# Nanobody variants against a DUF2249 domain-containing protein

The target was a DUF2249 domain-containing protein from Pseudomonadota.

Target sequence: MSQERVLDVRGLEPPEPLERVLDAVATLQPGERVRMIHHREPCLLYPLLSKRGFNHLAEAKSEDHHEILIWRKGDAAAAPYGLQE

Starting nanobody, numbered sequentially along the chain: QVQLQESGGGLVQPGGSLRLSCIASGRTSDILVLGWFRQVPGKERTFVSGINTDDGKPYYVNSVKGRFTISRDRAKNTVYLQMNSLKPEDTAVYYCAALGDKPFKFYWGQGTQVTVSS

Predicted complex (target, then binder):
Amino acid sequence: MSQERVLDVRGLEPPEPLERVLDAVATLQPGERVRMIHHREPCLLYPLLSKRGFNHLAEAKSEDHHEILIWRKGDAAAAPYGLQE
Amino acid sequence: QVQLQESGGGLVQPGGSLRLSCIASGRTSDILVLGWFRQVPGKERTFVSGINTDDGKPYYVNSVKGRFTISRDRAKNTVYLQMNSLKPEDTAVYYCAALGDKPFKFYWGQGTQVTVSS
């Protein structure tokens, strides 16, 4: 079963949210994903994640509450909602 | 070892336009994203727009989509932000920003003031 690690970076100024999420995803285990909670959509994160071998799925909850799911490419057990890659 | 030099800020009426420029110099070969953040006094610096230097894909925060356009002159290592239909809430210091991949690092310009006021 997939396991989810929550990383709340709300209130932090750039580049700290990106640094923290990159550190978190570097230690992802098989079947594990990160749920990043941010007060704004972190658009600059997405090309970094893709280049480093991670998928993402953005879930906007409100204008100041965004949740981004992050898992390794090819890790089907970690993908949310049955998604692949 | 990346230097960023922005220009083009100023005072404009609501509905007006400004174009910001930023020249990147130094060790620019590992820059993944080149773009813009803005900051209102007492608030955090927030992303406005960026361009992926590998494939040219632009990114925008939702509040500026359709009004702002980012573009790049590869030969001059320069990025431009065309800001149209400006609103008072666009008032901020605009910072040019570069995101390096190797090493992972943000580089910042010194900022240029944009003021939208009638």

All structures and outcomes were computed rather than measured, with each replacement judged by how a predictive model rated the interface.

## 1. Y59V

Binder Y59, in CDR2, was replaced with the smaller valine. The starting design could not be placed reliably on the target, so the tyrosine's contacts were unknown. Predicted binding was essentially unchanged. The variant also lacked a dependable pose and was not kept.

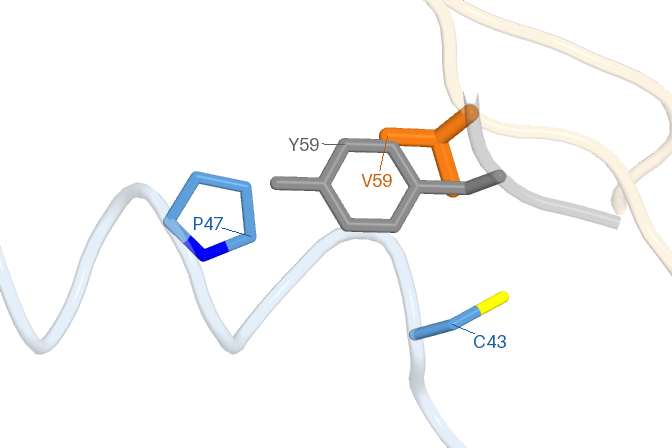
Y59V near target C43 and P47, with the old side chain gray, the new one orange and target residues blue. Throughout, dashed lines are the polar contacts of just the one model drawn; only those that persist from model to model count as bonds in the text.

## 2. Y59H

The same tyrosine was exchanged for histidine, a smaller, more polar ring. This gave a poorer predicted binder than the start. Its placement remained uncertain, so no contacts could explain the decline.

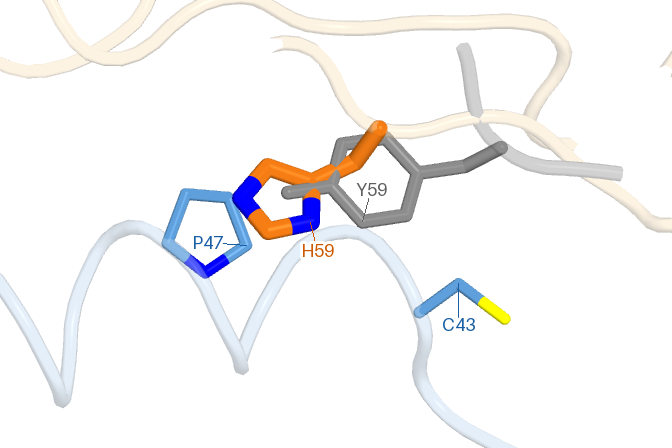
Y59H beside target C43 and P47.

## 3. Y59R, L99I, F106I

An arginine at binder position 59 was combined with isoleucines at CDR3 positions 99 and 106, none of which had established contacts. The variant was a poorer predicted binder. With three simultaneous replacements and no reliable pose, the cause could not be assigned.

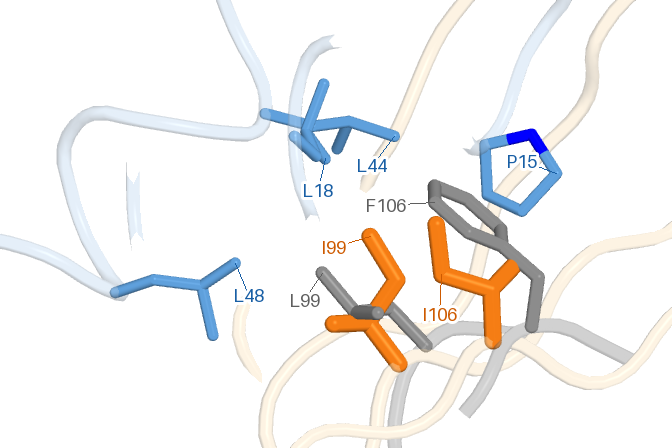
F106I and L99I with target P15, L18, L44 and L48.

## 4. F104I

In the binder's CDR3, F104, whose partners were likewise unknown, became isoleucine. The result was a better predicted binder and became the best design so far. The complex now adopted a credible pose, with I104 against L18, E19 and L22 on a target helix. A compact, branched side chain probably fitted this leucine-rich surface more readily than an aromatic ring.

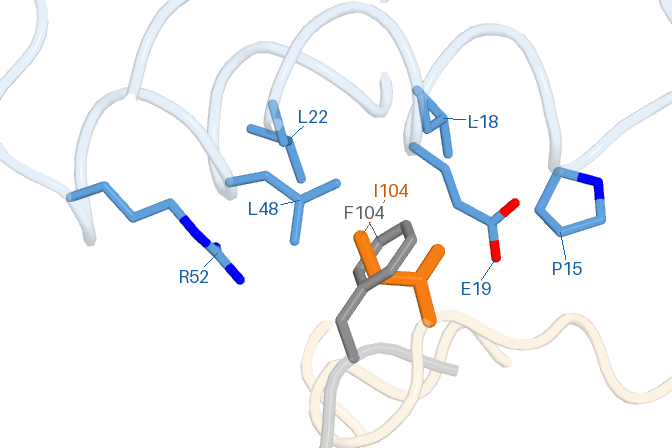
F104I among target P15, L18, E19, L22, L48 and R52.

## 5. Y59F

With I104 in place, binder Y59 rested against target P47. Removing its hydroxyl by replacement with phenylalanine produced a better predicted binder, and F59 was carried forward. The ring retained target P47 and added C43 and L44. This nonpolar patch appeared to favor a large, wholly hydrophobic group, consistent with the earlier lack of benefit from valine or histidine, although those were tested without a settled pose.

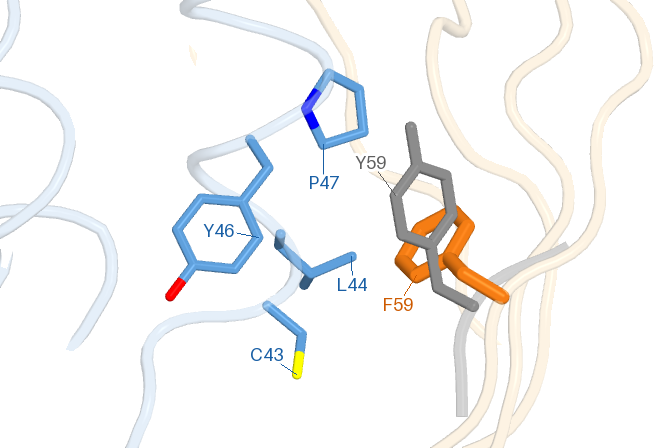
Y59F with target C43, L44, Y46 and P47.

## 6. L32F

Binder L32, in CDR1, contacted target P47 and L48 and was enlarged to phenylalanine. The variant was a poorer predicted binder than the best design so far. F32 kept both partners and reached target K51, against which binder D101 also packed, but binder V33 lost target P47. The ring may have shifted its neighbors, though the contacts did not clearly explain the decline.

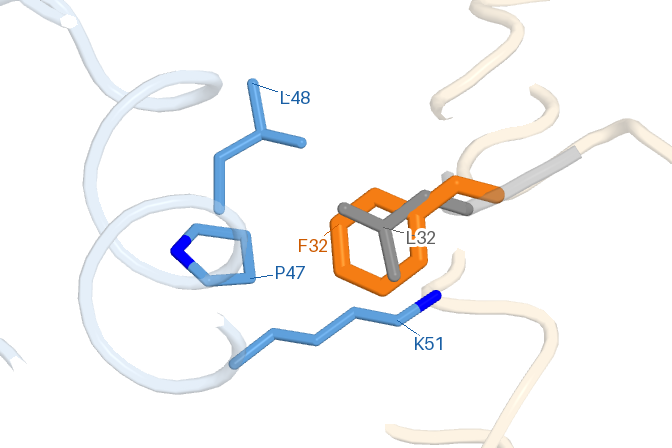
L32F next to target P47, L48 and K51.

## 7. I104Y

Tyrosine replaced binder I104, which lay against target L18, E19 and L22. A far poorer predicted binder resulted, and the model could no longer place it with confidence. Together with the earlier phenylalanine result, this suggested that the site accommodated aromatic rings badly.

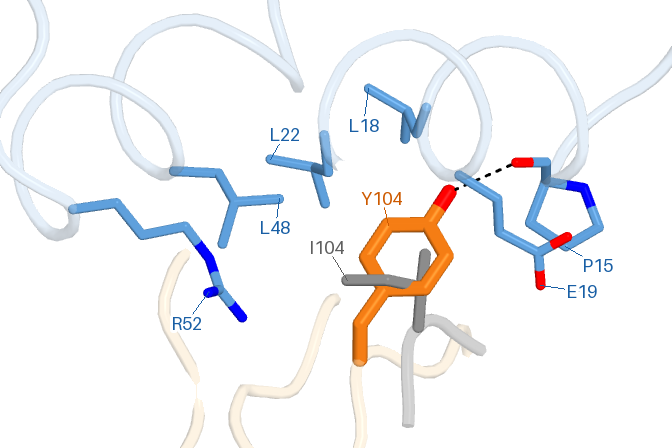
I104Y among target P15, L18, E19, L22, L48 and R52.

## 8. D101M

Binder D101, in CDR3, touched target L48 and formed salt bridges with K51 and R52. Replacing it with methionine made a poorer predicted binder. M101 packed against target L48 and K51, but both salt bridges were gone. Elsewhere, binder N52 gained target P47 and binder L99 lost target L18. Nonpolar contact apparently could not compensate for the missing negative charge beside two basic residues.

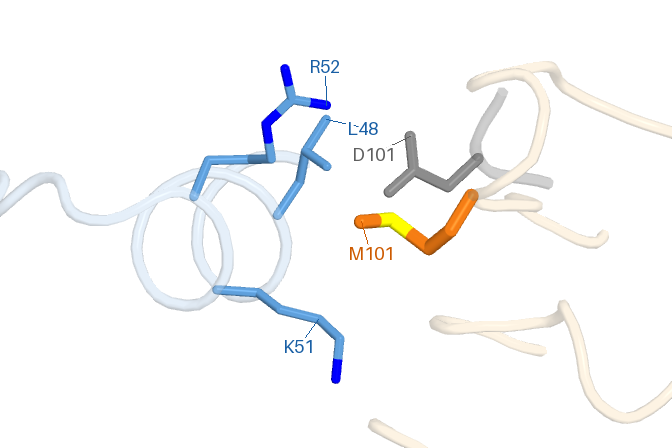
D101M facing target L48, K51 and R52.

## 9. D54E

Binder D54, in CDR2, only grazed target K51 and was lengthened to glutamate. The variant was a comparable predicted binder and was not adopted. E54 did reach target K51, packing against it and forming a salt bridge. That pairing may have added little because binder D101 already engaged the lysine.

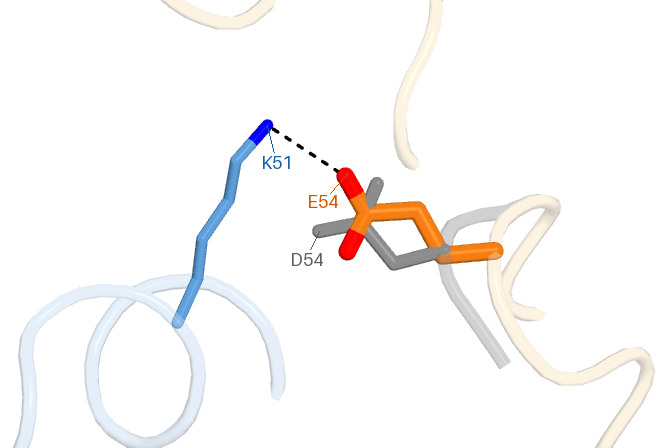
D54E alongside target K51.

## 10. L32Q, L99F, F106L

Three hydrophobic binder residues were replaced together. L32 had contacted target P47 and L48; L99, target L18 and L48; and F106, target P14, P15, L18 and L44. The combination was a far poorer predicted binder, with no trustworthy pose. A polar group at position 32 or crowding at 99 could have been responsible, but no replacement was isolated.

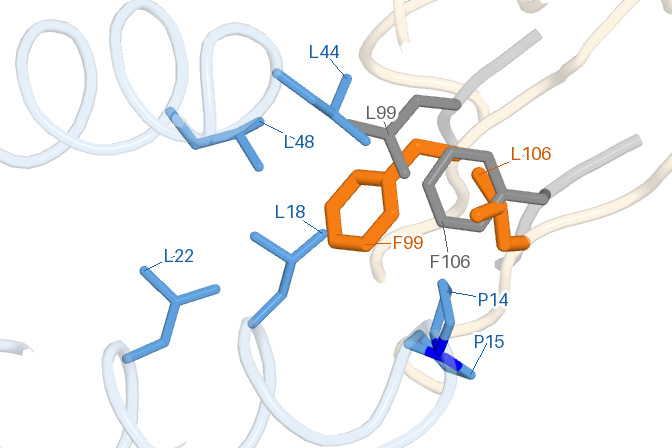
L99F and F106L with target P14, P15, L18, L22, L44 and L48.

## 11. D101P

Proline was placed at binder position 101, where aspartate had contacted target L48 and paired with K51 and R52. This variant was a much poorer predicted binder and lacked a reliable placement. Proline removed the charge and may also have forced the CDR3 backbone into an unsuitable shape.

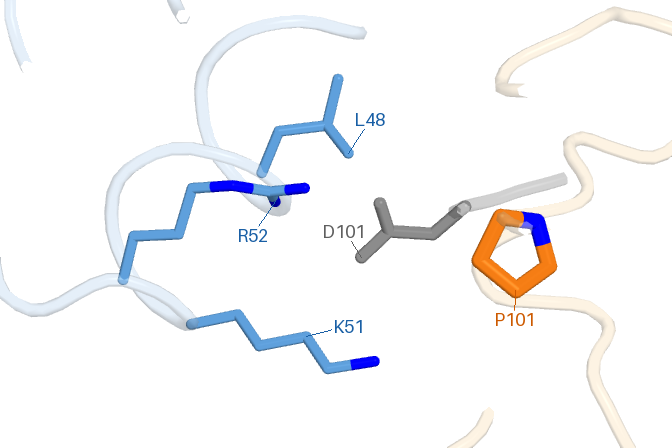
D101P, laid onto the earlier design's pose, with target L48, K51 and R52.

## 12. L99V

Binder L99, which lay against target L18 and L48, was shortened to valine. The shorter side chain yielded a poorer predicted binder. V99 lost both partners and touched only target L44, suggesting that leucine's length was needed to span the two helices.

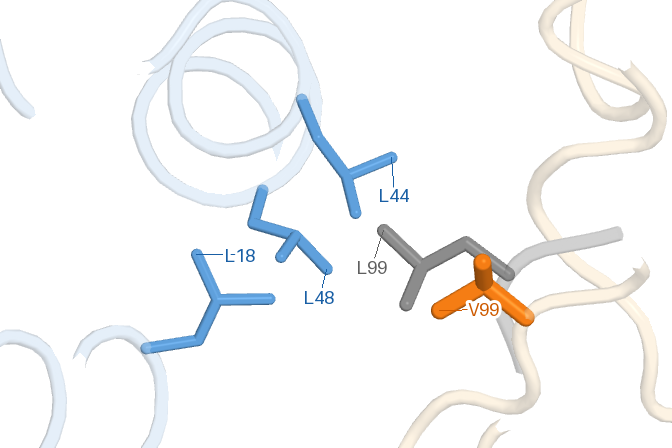
L99V near target L18, L44 and L48.

## 13. D101G

Binder D101, the partner of target L48, K51 and R52, was reduced to glycine. The outcome was a far poorer predicted binder whose pose was uncertain. All three replacements at this position removed the acid, and all did worse. Methionine may have cost least because it preserved some packing without markedly altering backbone flexibility.

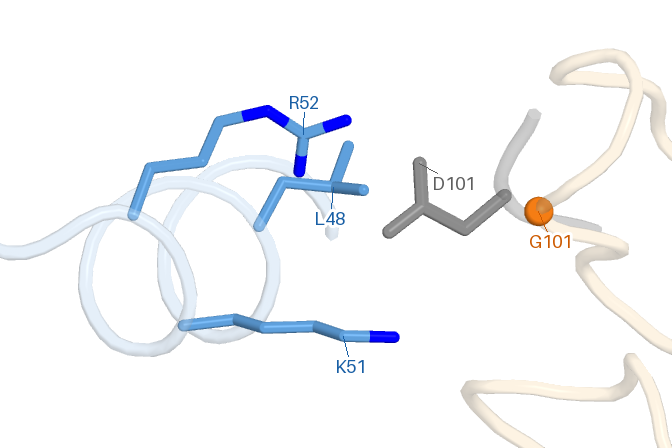
D101G, superimposed on the earlier design's pose, with target L48, K51 and R52.

## 14. L32F, D54E, F106L

This variant combined replacements in all three binder CDRs. Beforehand, L32 contacted target P47 and L48, D54 brushed target K51, and F106 covered target P14, P15, L18 and L44. It was a better predicted binder and became the best design so far.

F32 added contact with target K51, and E54 packed against that lysine and formed a salt bridge. L106 retained only target P14 and P15, while binder V33 lost target P47. Individually, L32F had been unfavorable and D54E neutral, and F106L was never tested alone. A smaller residue at 106 may have let the other two settle around target K51, but the gain could be credited only to the combination.

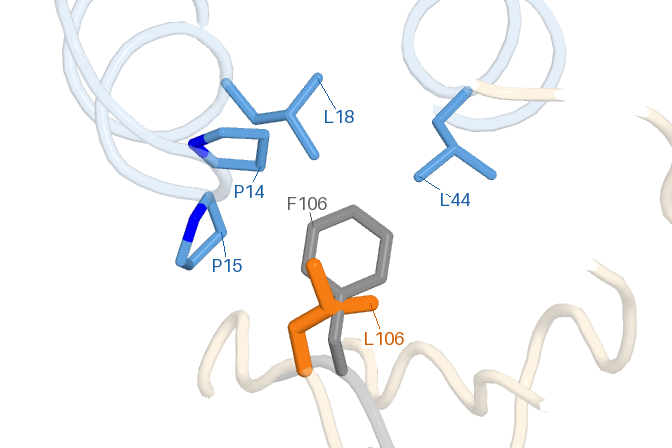
F106L with target P14, P15, L18 and L44.

## 15. K102Q

Binder K102, in CDR3, made only marginal contact with target R52 and was replaced with neutral glutamine. The variant was an equivalent predicted binder, so lysine was retained. Q102 remained just as peripheral, which probably explained why removing a positive charge near the arginine mattered little.

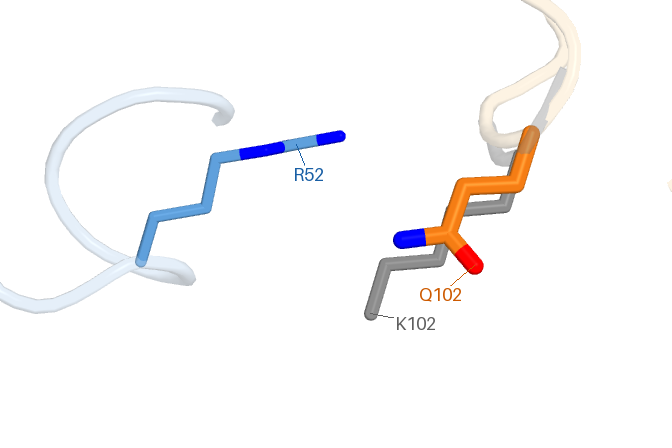
K102Q near target R52.

## 16. P58T

Binder P58, in CDR2, had no consistent target contact and was changed to threonine. This was a poorer predicted binder. T58 made no stable contact either, but binder T46 lost target R40 and binder L106 lost target P14. The effect was probably indirect, with proline's rigidity helping to hold the binder's shape next to F59.

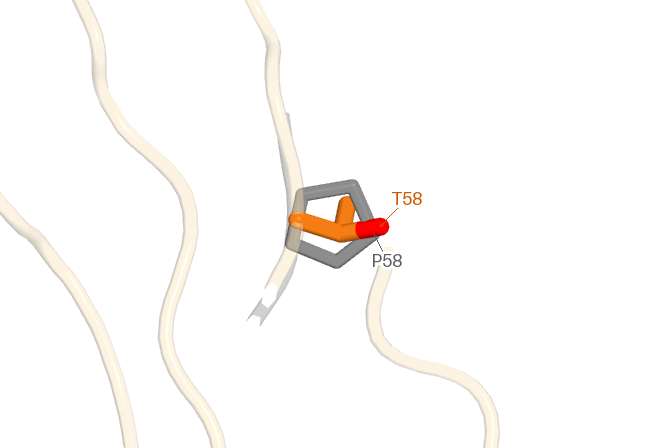
P58T, with no target residue close enough to be drawn.

## Final design

The best design overall was variant 14, carrying L32F, D54E, Y59F, F104I and F106L. It was a far better predicted binder than the start, although its modelled interface was only moderately confident.

Final sequence: QVQLQESGGGLVQPGGSLRLSCIASGRTSDIFVLGWFRQVPGKERTFVSGINTEDGKPFYVNSVKGRFTISRDRAKNTVYLQMNSLKPEDTAVYYCAALGDKPIKLYWGQGTQVTVSS

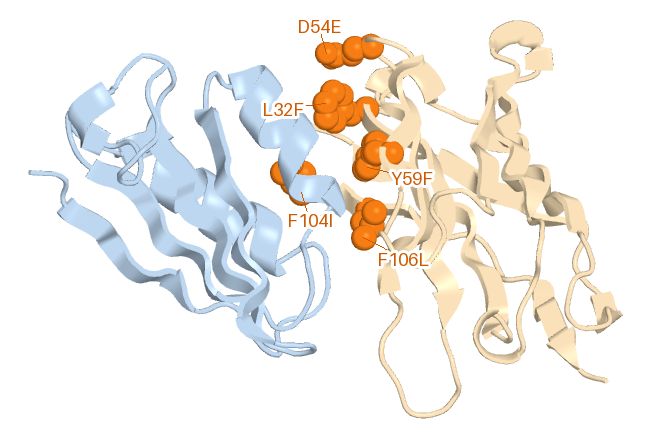
The final complex, with the target pale blue, the binder pale orange and side chains that differ from the start as orange spheres.

## What the predictions favor

The predictions favored hydrophobic side chains of matched size over the target's two helices. Binder I104 covered target P15, L18, E19, L22 and L48, binder L99 spanned target L18, L44 and L48, and binder F59 lay on target C43, L44 and P47. Binder V33, F37 and F47 also converged on target L44, but were not varied.

At the basic edge of this surface, the predictions favored acids, above all binder D101 against target K51 and R52. Binder framework residue E44, also not varied, paired with target R40 and hydrogen-bonded to H39. Binder F32 and E54, beside target K51, and L106, on target P14 and P15, were supported only as a set.

The changes to avoid in the binder, according to the predictions, were an aromatic ring at 104, shortening L99 to valine, losing the acid at 101 and replacing P58 with threonine.